# Mutating a nanobody against a Verrucomicrobiota response regulatory domain

The target is a response regulatory domain-containing protein from Verrucomicrobiota.

Target sequence: MAEETPSRSHPLALKAVLVVDDDKQLTSALQWILRDENYLVDVAFDGEEALLKVKIHEYDAVICDVMMPRLRGDEFYVQAKKLRPSLANRFIFITGFAADSNIREFLSARRLKHLIKPFPIQELIGCVKELIETKE

Starting nanobody, numbered sequentially rather than by an antibody scheme: QVQLVESGGGLVQPGGSLRLSCAASGFTLSSYAVNWYRQVPGQGLEWVTSIRIDGSTNYADSVKGRFTVSRDNPKSTVSLQMNSLKPEDTGVYYCMAYGKSPYDGLHWGQGTQVTVSS

Folding the sequences together gives this model.
């Protein structure tokens, strides 16, 4: 028996994903789906809650809506990057406001990955895997 | 293959009714929760209502008392009965199904247009 599930000489750690969106029904669906892909999943419903979680926990990917109450996703991104610079390339934005010029400028100026709602779930899963599992 | 298709949209006068349908093919909706969303031009997606696997429902305040969501598991459909329609209800309506799935855990329909105008 070369290995046991609970422990061995180099333990395996599950990758962690933070989902930030004020749509509670969508976040529930994403949490269910991403857990099925064997990720640890946290949820925050606005950017302020998300910042608190980023201070405490390390995430391998962040899925984030741009338009949210209290602290917007673009503002959250800027602050999260200051707290944890390694997150700069770990964001996937989701937005229903693709035509909004301010959102387009924010995303393009920083070359940020994004998907337009409604999005095929396989595209989101593919983006997450690319960020997490193909990097060495 | 695995598909969700909305139907039942159209043009209706204020105060009228429409019944939308969300039909699954290639999978059985009985193992899925279903959300209805709508999109008004220039706005993001707005959640309208949910029906869970156990049949329990939840509604946005803007539609509560006017809209009723139901499921017909033998027919693999979910229906949205929309009564007392207002111009503000105009938009493209999408159903979204999610649940345990070895196939694809979350599916969106293509949308059906609802227009409420005199």
């Amino acid at each position: 028996m070369a290995e046991e599930t609970p422990s061995r000489s180099h333990p395996l750690a599950l990758k962690a994903v933070l989902v930030v969106d004020d749509d509670k029904q969508l976040t529930s669906a994403l949490q269910w789906i991403l857990r099925d892909e064997n990720y640890l999943v946290d949820v925050a419903f606005d950017g302020e809650e998300a910042l608190l979680k980023v201070k405490i926990h390390e995430y391998d990917a962040v899925i984030c809506d741009v338009m949210m109450p209290r602290l917007r996703g673009d503002e959250f991104y800027v602050q999260a990057k200051k707290l944890r610079p390694s997150l700069a390339n770990r964001f996937i934005f989701i937005t229903g406001f693709a035509a909004d010029s301010n959102i387009r400028e924010f995303l393009s100026a920083r070359r940020l990955k994004h998907l337009i709602k409604p999005f095929p779930i396989q595209e989101l899963i593919g983006c997450v895997k690319e960020l997490i599992e193909t990097k060495e | 293959q695995v598909q969700l298709v909305e139907s039942g949209g159209g043009l209706v006068q204020p105060g009228g009714s429409l019944r939308l349908s969300c039909a699954a093919s290639g999978f059985t909706l009985s193992s899925y929760a279903v959300n209805w969303y709508r999109q008004v031009p220039g706005q993001g997606l707005e959640w309208v209502t949910s029906i869970r696997i156990d049949g329990s429902t939840n509604y946005a305040d803007s539609v509560k008392g006017r809209f009723t969501v139901s499921r017909d598991n033998p027919k693999s459909t979910v229906s949205l009965q929309m009564n007392s329609l207002k111009p503000e209800d105009t938009g493209v309506y999408y159903c979204m199904a999610y649940g345990k799935s070895p196939y694809d855990g979350l599916h969106w329909g293509q949308g059906t247009q609802v227009t409420v105008s005199s």

Every structure and binding outcome here is a computed prediction, untested by experiment.

## Tyr98Leu

The first variant carries Tyr98Leu in the nanobody's CDR3 loop, and predicted binding is reduced. An aromatic ring gives way to a smaller, branched side chain. Neither version settles into a reliable position on the target, so contacts cannot explain the difference. The starting design remains the parent sequence, on which the next variant is built.

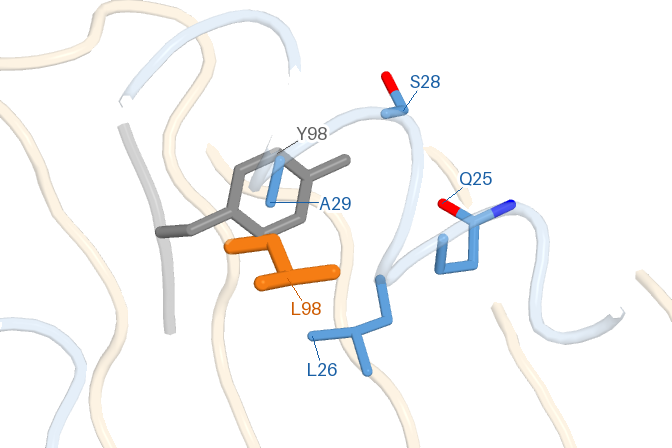
Tyr98Leu, with the old side chain in gray, the new one in orange, and target residues Gln25, Leu26, Ser28 and Ala29 in blue. Dashes in these pictures mark polar contacts in a single prediction; the text goes by what most predictions agree on, which may be fewer bonds.

## Tyr103Met

Further along CDR3, Tyr103Met is predicted to be harmful. Methionine is flexible and nonpolar, without tyrosine's ring or hydroxyl. The complex is uncertain with either residue, which leaves the cause open, and the mutation is dropped.

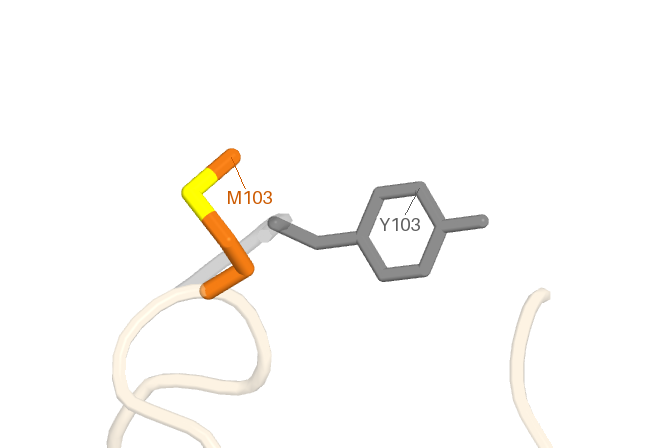
Tyr103Met, with the old binder overlaid on the new pose and no target residue near enough to show.

## Tyr103Lys

With Tyr103Lys at the same position, the modelled interface improves. The nanobody now adopts a credible pose, although the lysine has no consistent partner on the target. Its positive charge may favor this orientation in a way that neutral tyrosine and methionine do not, but no direct contact shows that. Lys103 joins the parent sequence.

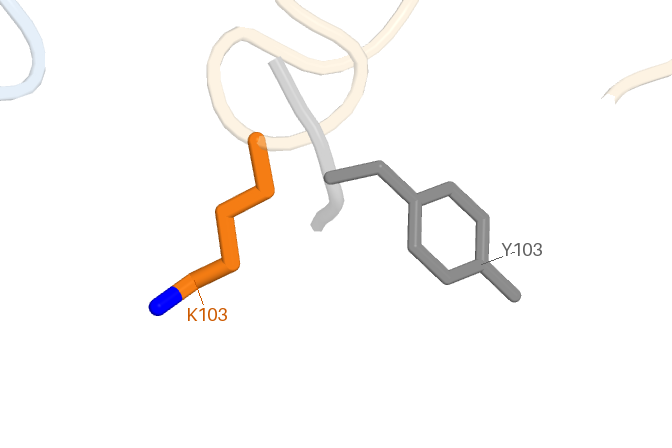
Tyr103Lys, with the old binder overlaid on the new pose and no target residue within drawing range.

## Tyr98Phe and Lys100Ser

Pairing Tyr98Phe with Lys100Ser in CDR3 leaves predicted binding essentially unchanged. Tyr98 rests against Ala29 on a target helix, while phenylalanine also reaches the target's Trp32 and Ile33. Position 100 only grazes Trp32, whether it holds lysine or serine. In the nanobody framework, Leu45 gains a contact with target Pro118. The added contacts bring no clear benefit, and neither mutation is kept.

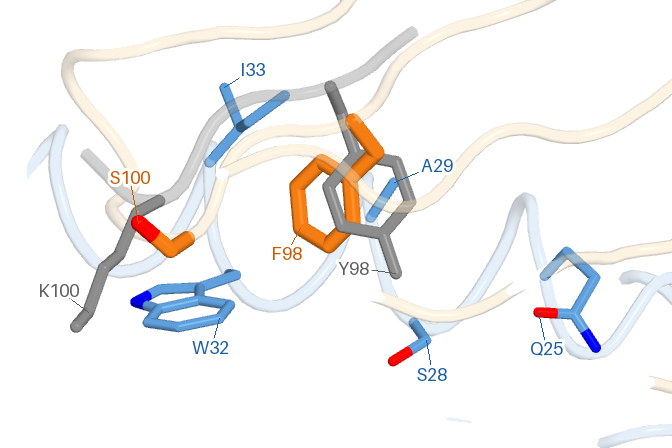
Tyr98Phe and Lys100Ser, shown with target residues Gln25, Ser28, Ala29, Trp32 and Ile33.

## Asn35Ser

Asn35Ser, in CDR1, is predicted to impair binding. The asparagine lies against target Gln25, and with the shorter serine the nanobody has no dependable placement. Asparagine may support the nanobody's own binding face, so the Gln25 contact need not be the explanation. Asn35 stays.

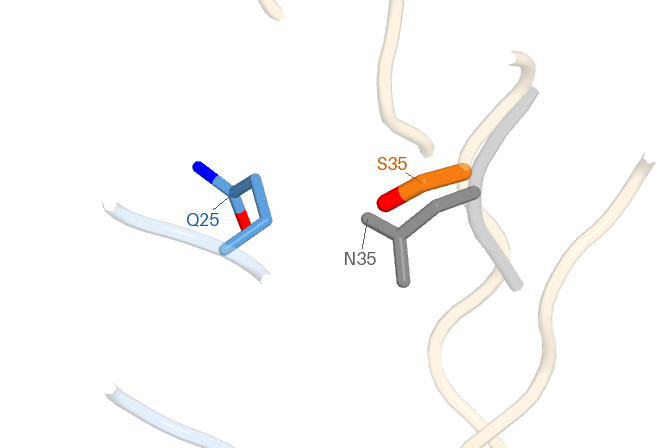
Asn35Ser, shown with target residue Gln25.

## Ser101Phe

The variant with Ser101Phe in CDR3 is predicted to bind more tightly. Both the small, polar serine and the large aromatic ring merely brush target Trp32, so the contacts do not account for the gain. An effect on the loop's shape is one possibility. Phe101 is carried forward.

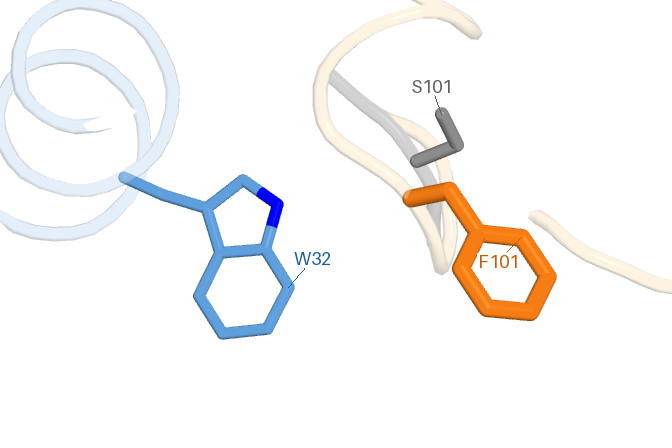
Ser101Phe, shown with target residue Trp32.

## Lys100Pro

Next door, Lys100Pro makes the modelled interface deteriorate sharply. Lysine has only a glancing contact with target Trp32, yet the proline variant loses its defined pose. Proline removes a charge and restricts the backbone, and either change might unsettle this version of CDR3. The parent sequence keeps its lysine.

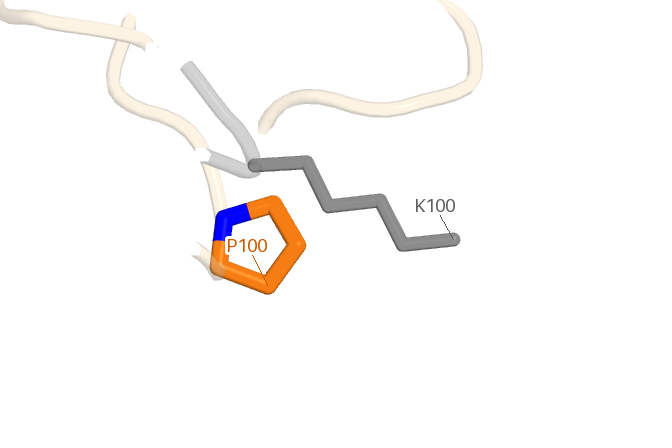
Lys100Pro, with no target residue close enough to appear.

## Lys100Leu

Lys100Leu is predicted to be very harmful. The light touch on target Trp32 again gives way to an unresolved complex, this time without proline's backbone restriction. Since serine was tolerated alongside Tyr98Phe, the loop in its present form may prefer a polar residue here. Leucine is set aside.

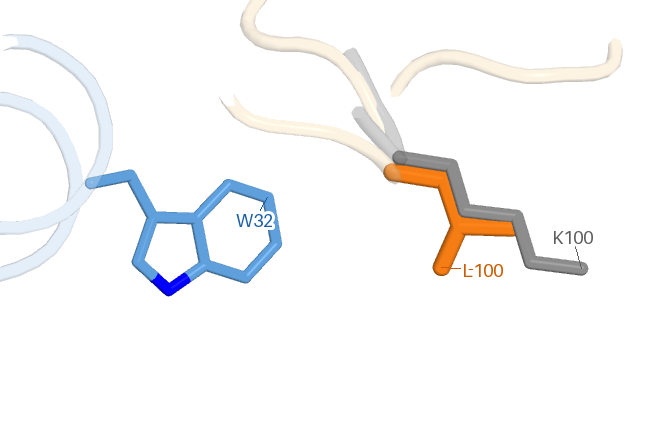
Lys100Leu, shown with target residue Trp32.

## Tyr98Phe

On its own, Tyr98Phe is predicted to be harmless, with no real gain. Both rings sit against target Ala29, suggesting that tyrosine's hydroxyl contributes little beside this small nonpolar residue. The parent sequence stays as it is.

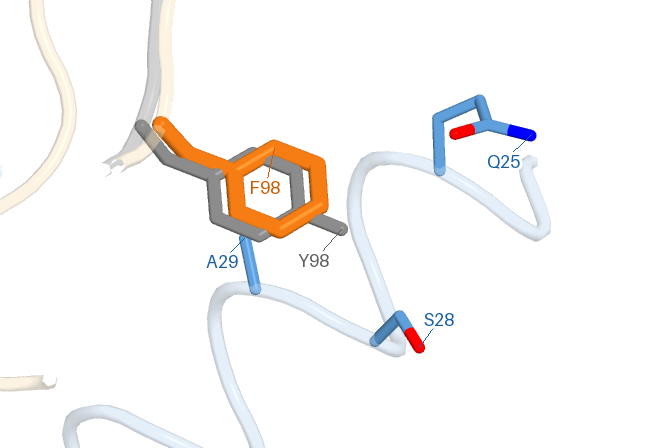
Tyr98Phe, shown with target residues Gln25, Ser28 and Ala29.

## Tyr98Leu

Tyr98Leu is now made alongside Phe101 and Lys103, and predicted binding is improved. Leucine keeps the contact with target Ala29 and adds one with Trp32, while the nanobody's Asn35 loses touch with target Gln25. A branched aliphatic side chain may fit this nonpolar stretch of helix better than a flat ring does.

The same mutation was predicted to be harmful in the starting design, so its value appears to depend on the rest of CDR3. This time Leu98 is kept.

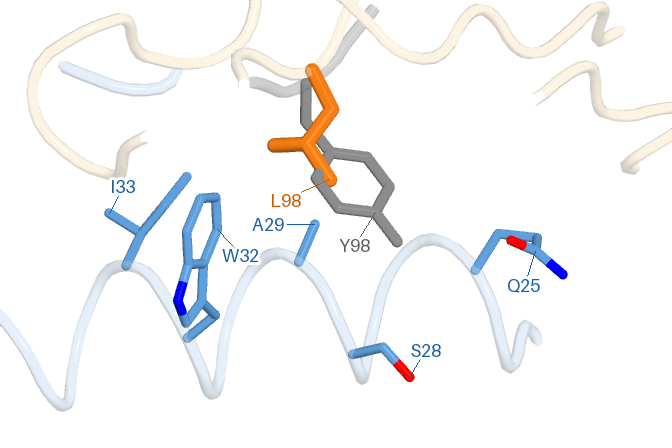
Tyr98Leu, shown with target residues Gln25, Ser28, Ala29, Trp32 and Ile33.

## Lys100Pro and Leu106Phe

Together, the CDR3 mutations Lys100Pro and Leu106Phe are predicted to improve binding. Leu106 touches the target's Ile33 and Ile121. Phenylalanine retains both and extends to Leu26, Leu30 and Phe119, spanning a hydrophobic patch formed by target helices and a loop. Proline, like the lysine it replaces, only skims target Trp32.

Fuller coverage of that patch is a plausible explanation, especially as proline alone was predicted to be very harmful. However, position 98 has changed since then and Leu106Phe is not tested alone, so the gain belongs to the pair. Both enter the parent sequence.

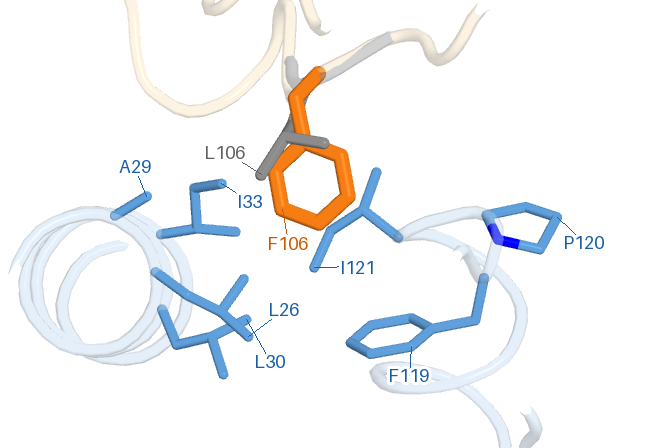
Leu106Phe, shown with target residues including Leu26, Leu30, Ile33, Phe119 and Ile121.

## Ala33Ile

With Ala33Ile in the nanobody's CDR1, predicted binding is greatly reduced. The alanine makes no persistent contact with the target, yet the isoleucine variant cannot be placed reliably. Its branched bulk may crowd neighboring parts of the nanobody, though the contacts offer no direct explanation. Alanine is retained.

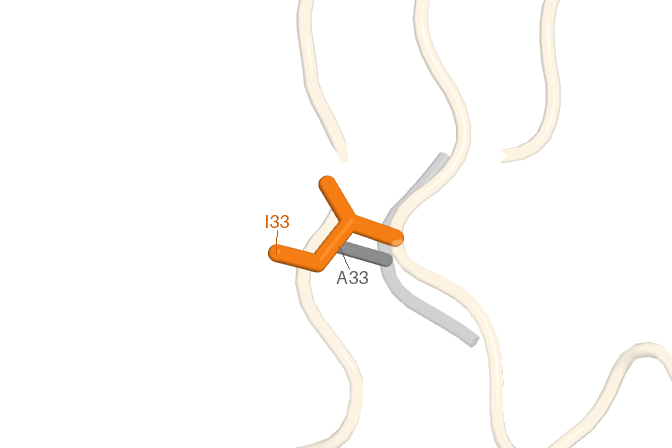
Ala33Ile, with no target residue near enough to be drawn.

## Pro102Leu

Back in CDR3, the Pro102Leu variant is predicted to bind far more weakly. Proline nestles against the target's Trp32 and Asp36, whereas leucine leaves the pose uncertain. The compact ring probably both fits the helix surface and holds the loop in shape, which a flexible hydrophobic side chain may fail to do. Pro102 remains.

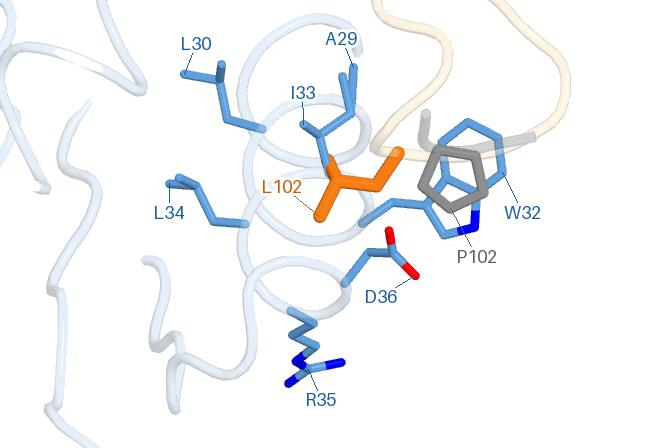
Pro102Leu, overlaid on the earlier design's pose, with target residues including Trp32, Ile33, Arg35 and Asp36.

## Lys103Arg

Lys103Arg is predicted to impair binding severely. In the current parent sequence, Lys103 forms a salt bridge with target Asp36, a partner it lacked when first introduced. Arginine preserves the positive charge but yields no convincing complex. Its larger, flat guanidinium group may not suit the local geometry, so charge alone seems insufficient. The lysine stays.

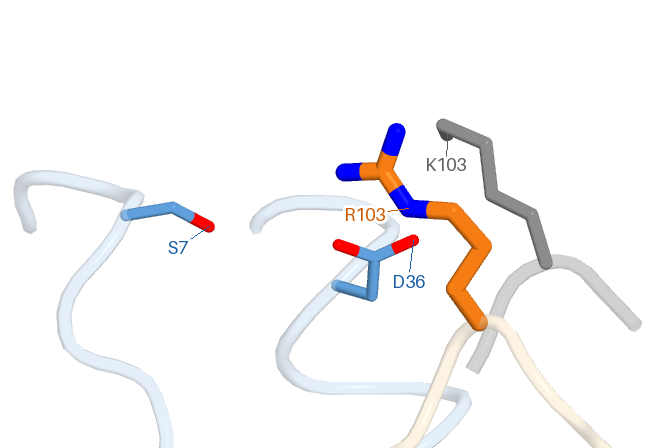
Lys103Arg, shown with target residues Ser7 and Asp36.

## Leu98Arg and Gly99Val

When Leu98Arg and Gly99Val are combined in CDR3, the modelled interface deteriorates markedly. Beforehand, Leu98 lies against the target's Ala29 and Trp32, and Gly99 just reaches Trp32. Afterward, no trustworthy pose remains. Arginine brings charge to a nonpolar contact, while valine adds bulk and limits backbone freedom. Either or both could be responsible, and neither is adopted.

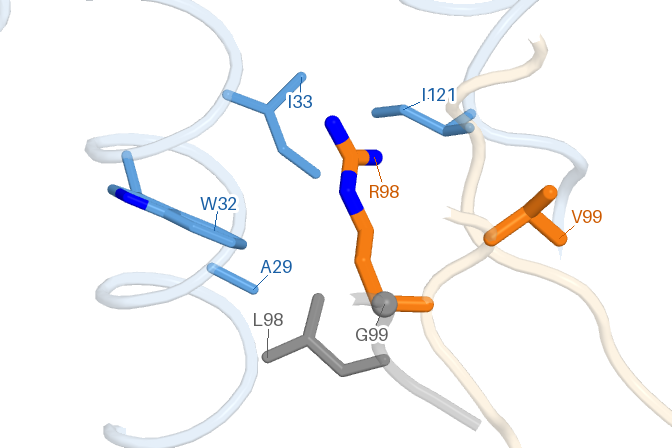
Leu98Arg and Gly99Val, overlaid on the earlier design's pose, with target residues Ala29, Trp32, Ile33 and Ile121.

## The final design

The best design overall combines Tyr98Leu, Lys100Pro, Ser101Phe, Tyr103Lys and Leu106Phe, all in CDR3. Its predicted binding is greatly improved over the start, although confidence in the modelled interface is only moderate.

Final sequence: QVQLVESGGGLVQPGGSLRLSCAASGFTLSSYAVNWYRQVPGQGLEWVTSIRIDGSTNYADSVKGRFTVSRDNPKSTVSLQMNSLKPEDTGVYYCMALGPFPKDGFHWGQGTQVTVSS

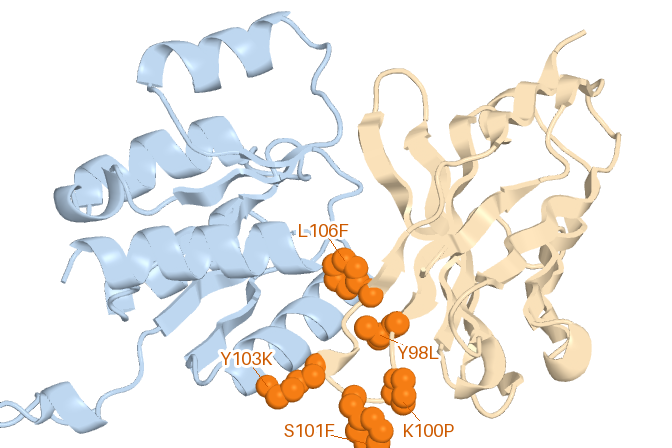
The final complex, with the target in pale blue, the nanobody in pale orange and the mutated side chains as orange spheres.

## What this target wants from a binder

The predictions favor a CDR3 that lays nonpolar side chains along the target helix. Leucine at 98 meets the target's Ala29 and Trp32, and proline at 102 meets Trp32 and Asp36. Phenylalanine at 106, introduced together with Pro100, covers the target patch of Leu26, Leu30, Ile33, Phe119 and Ile121. Lysine at 103 supplies a salt bridge to target Asp36, and phenylalanine is preferred to serine at 101 despite little direct contact.

The unmutated framework carries the rest of the modelled interface, largely through aromatic and hydrogen-bonding side chains. Its Tyr37 hydrogen-bonds to target Asp23, while Gln39 and Trp108 bond to the target backbone at Gly96 and Phe119, respectively. The nanobody's Tyr94 and Trp108 lean on target Pro118, Leu45 on Lys117, and Trp47 on Gln25.

On the nanobody, the predictions argue against isoleucine at 33, serine at 35, leucine at 100 or 102, methionine or arginine at 103, and Arg98 paired with Val99. Each warning applies to the sequence in which it arose: Leu98 and Pro100 are each predicted to be harmful in an earlier setting, yet both belong to the most favored design.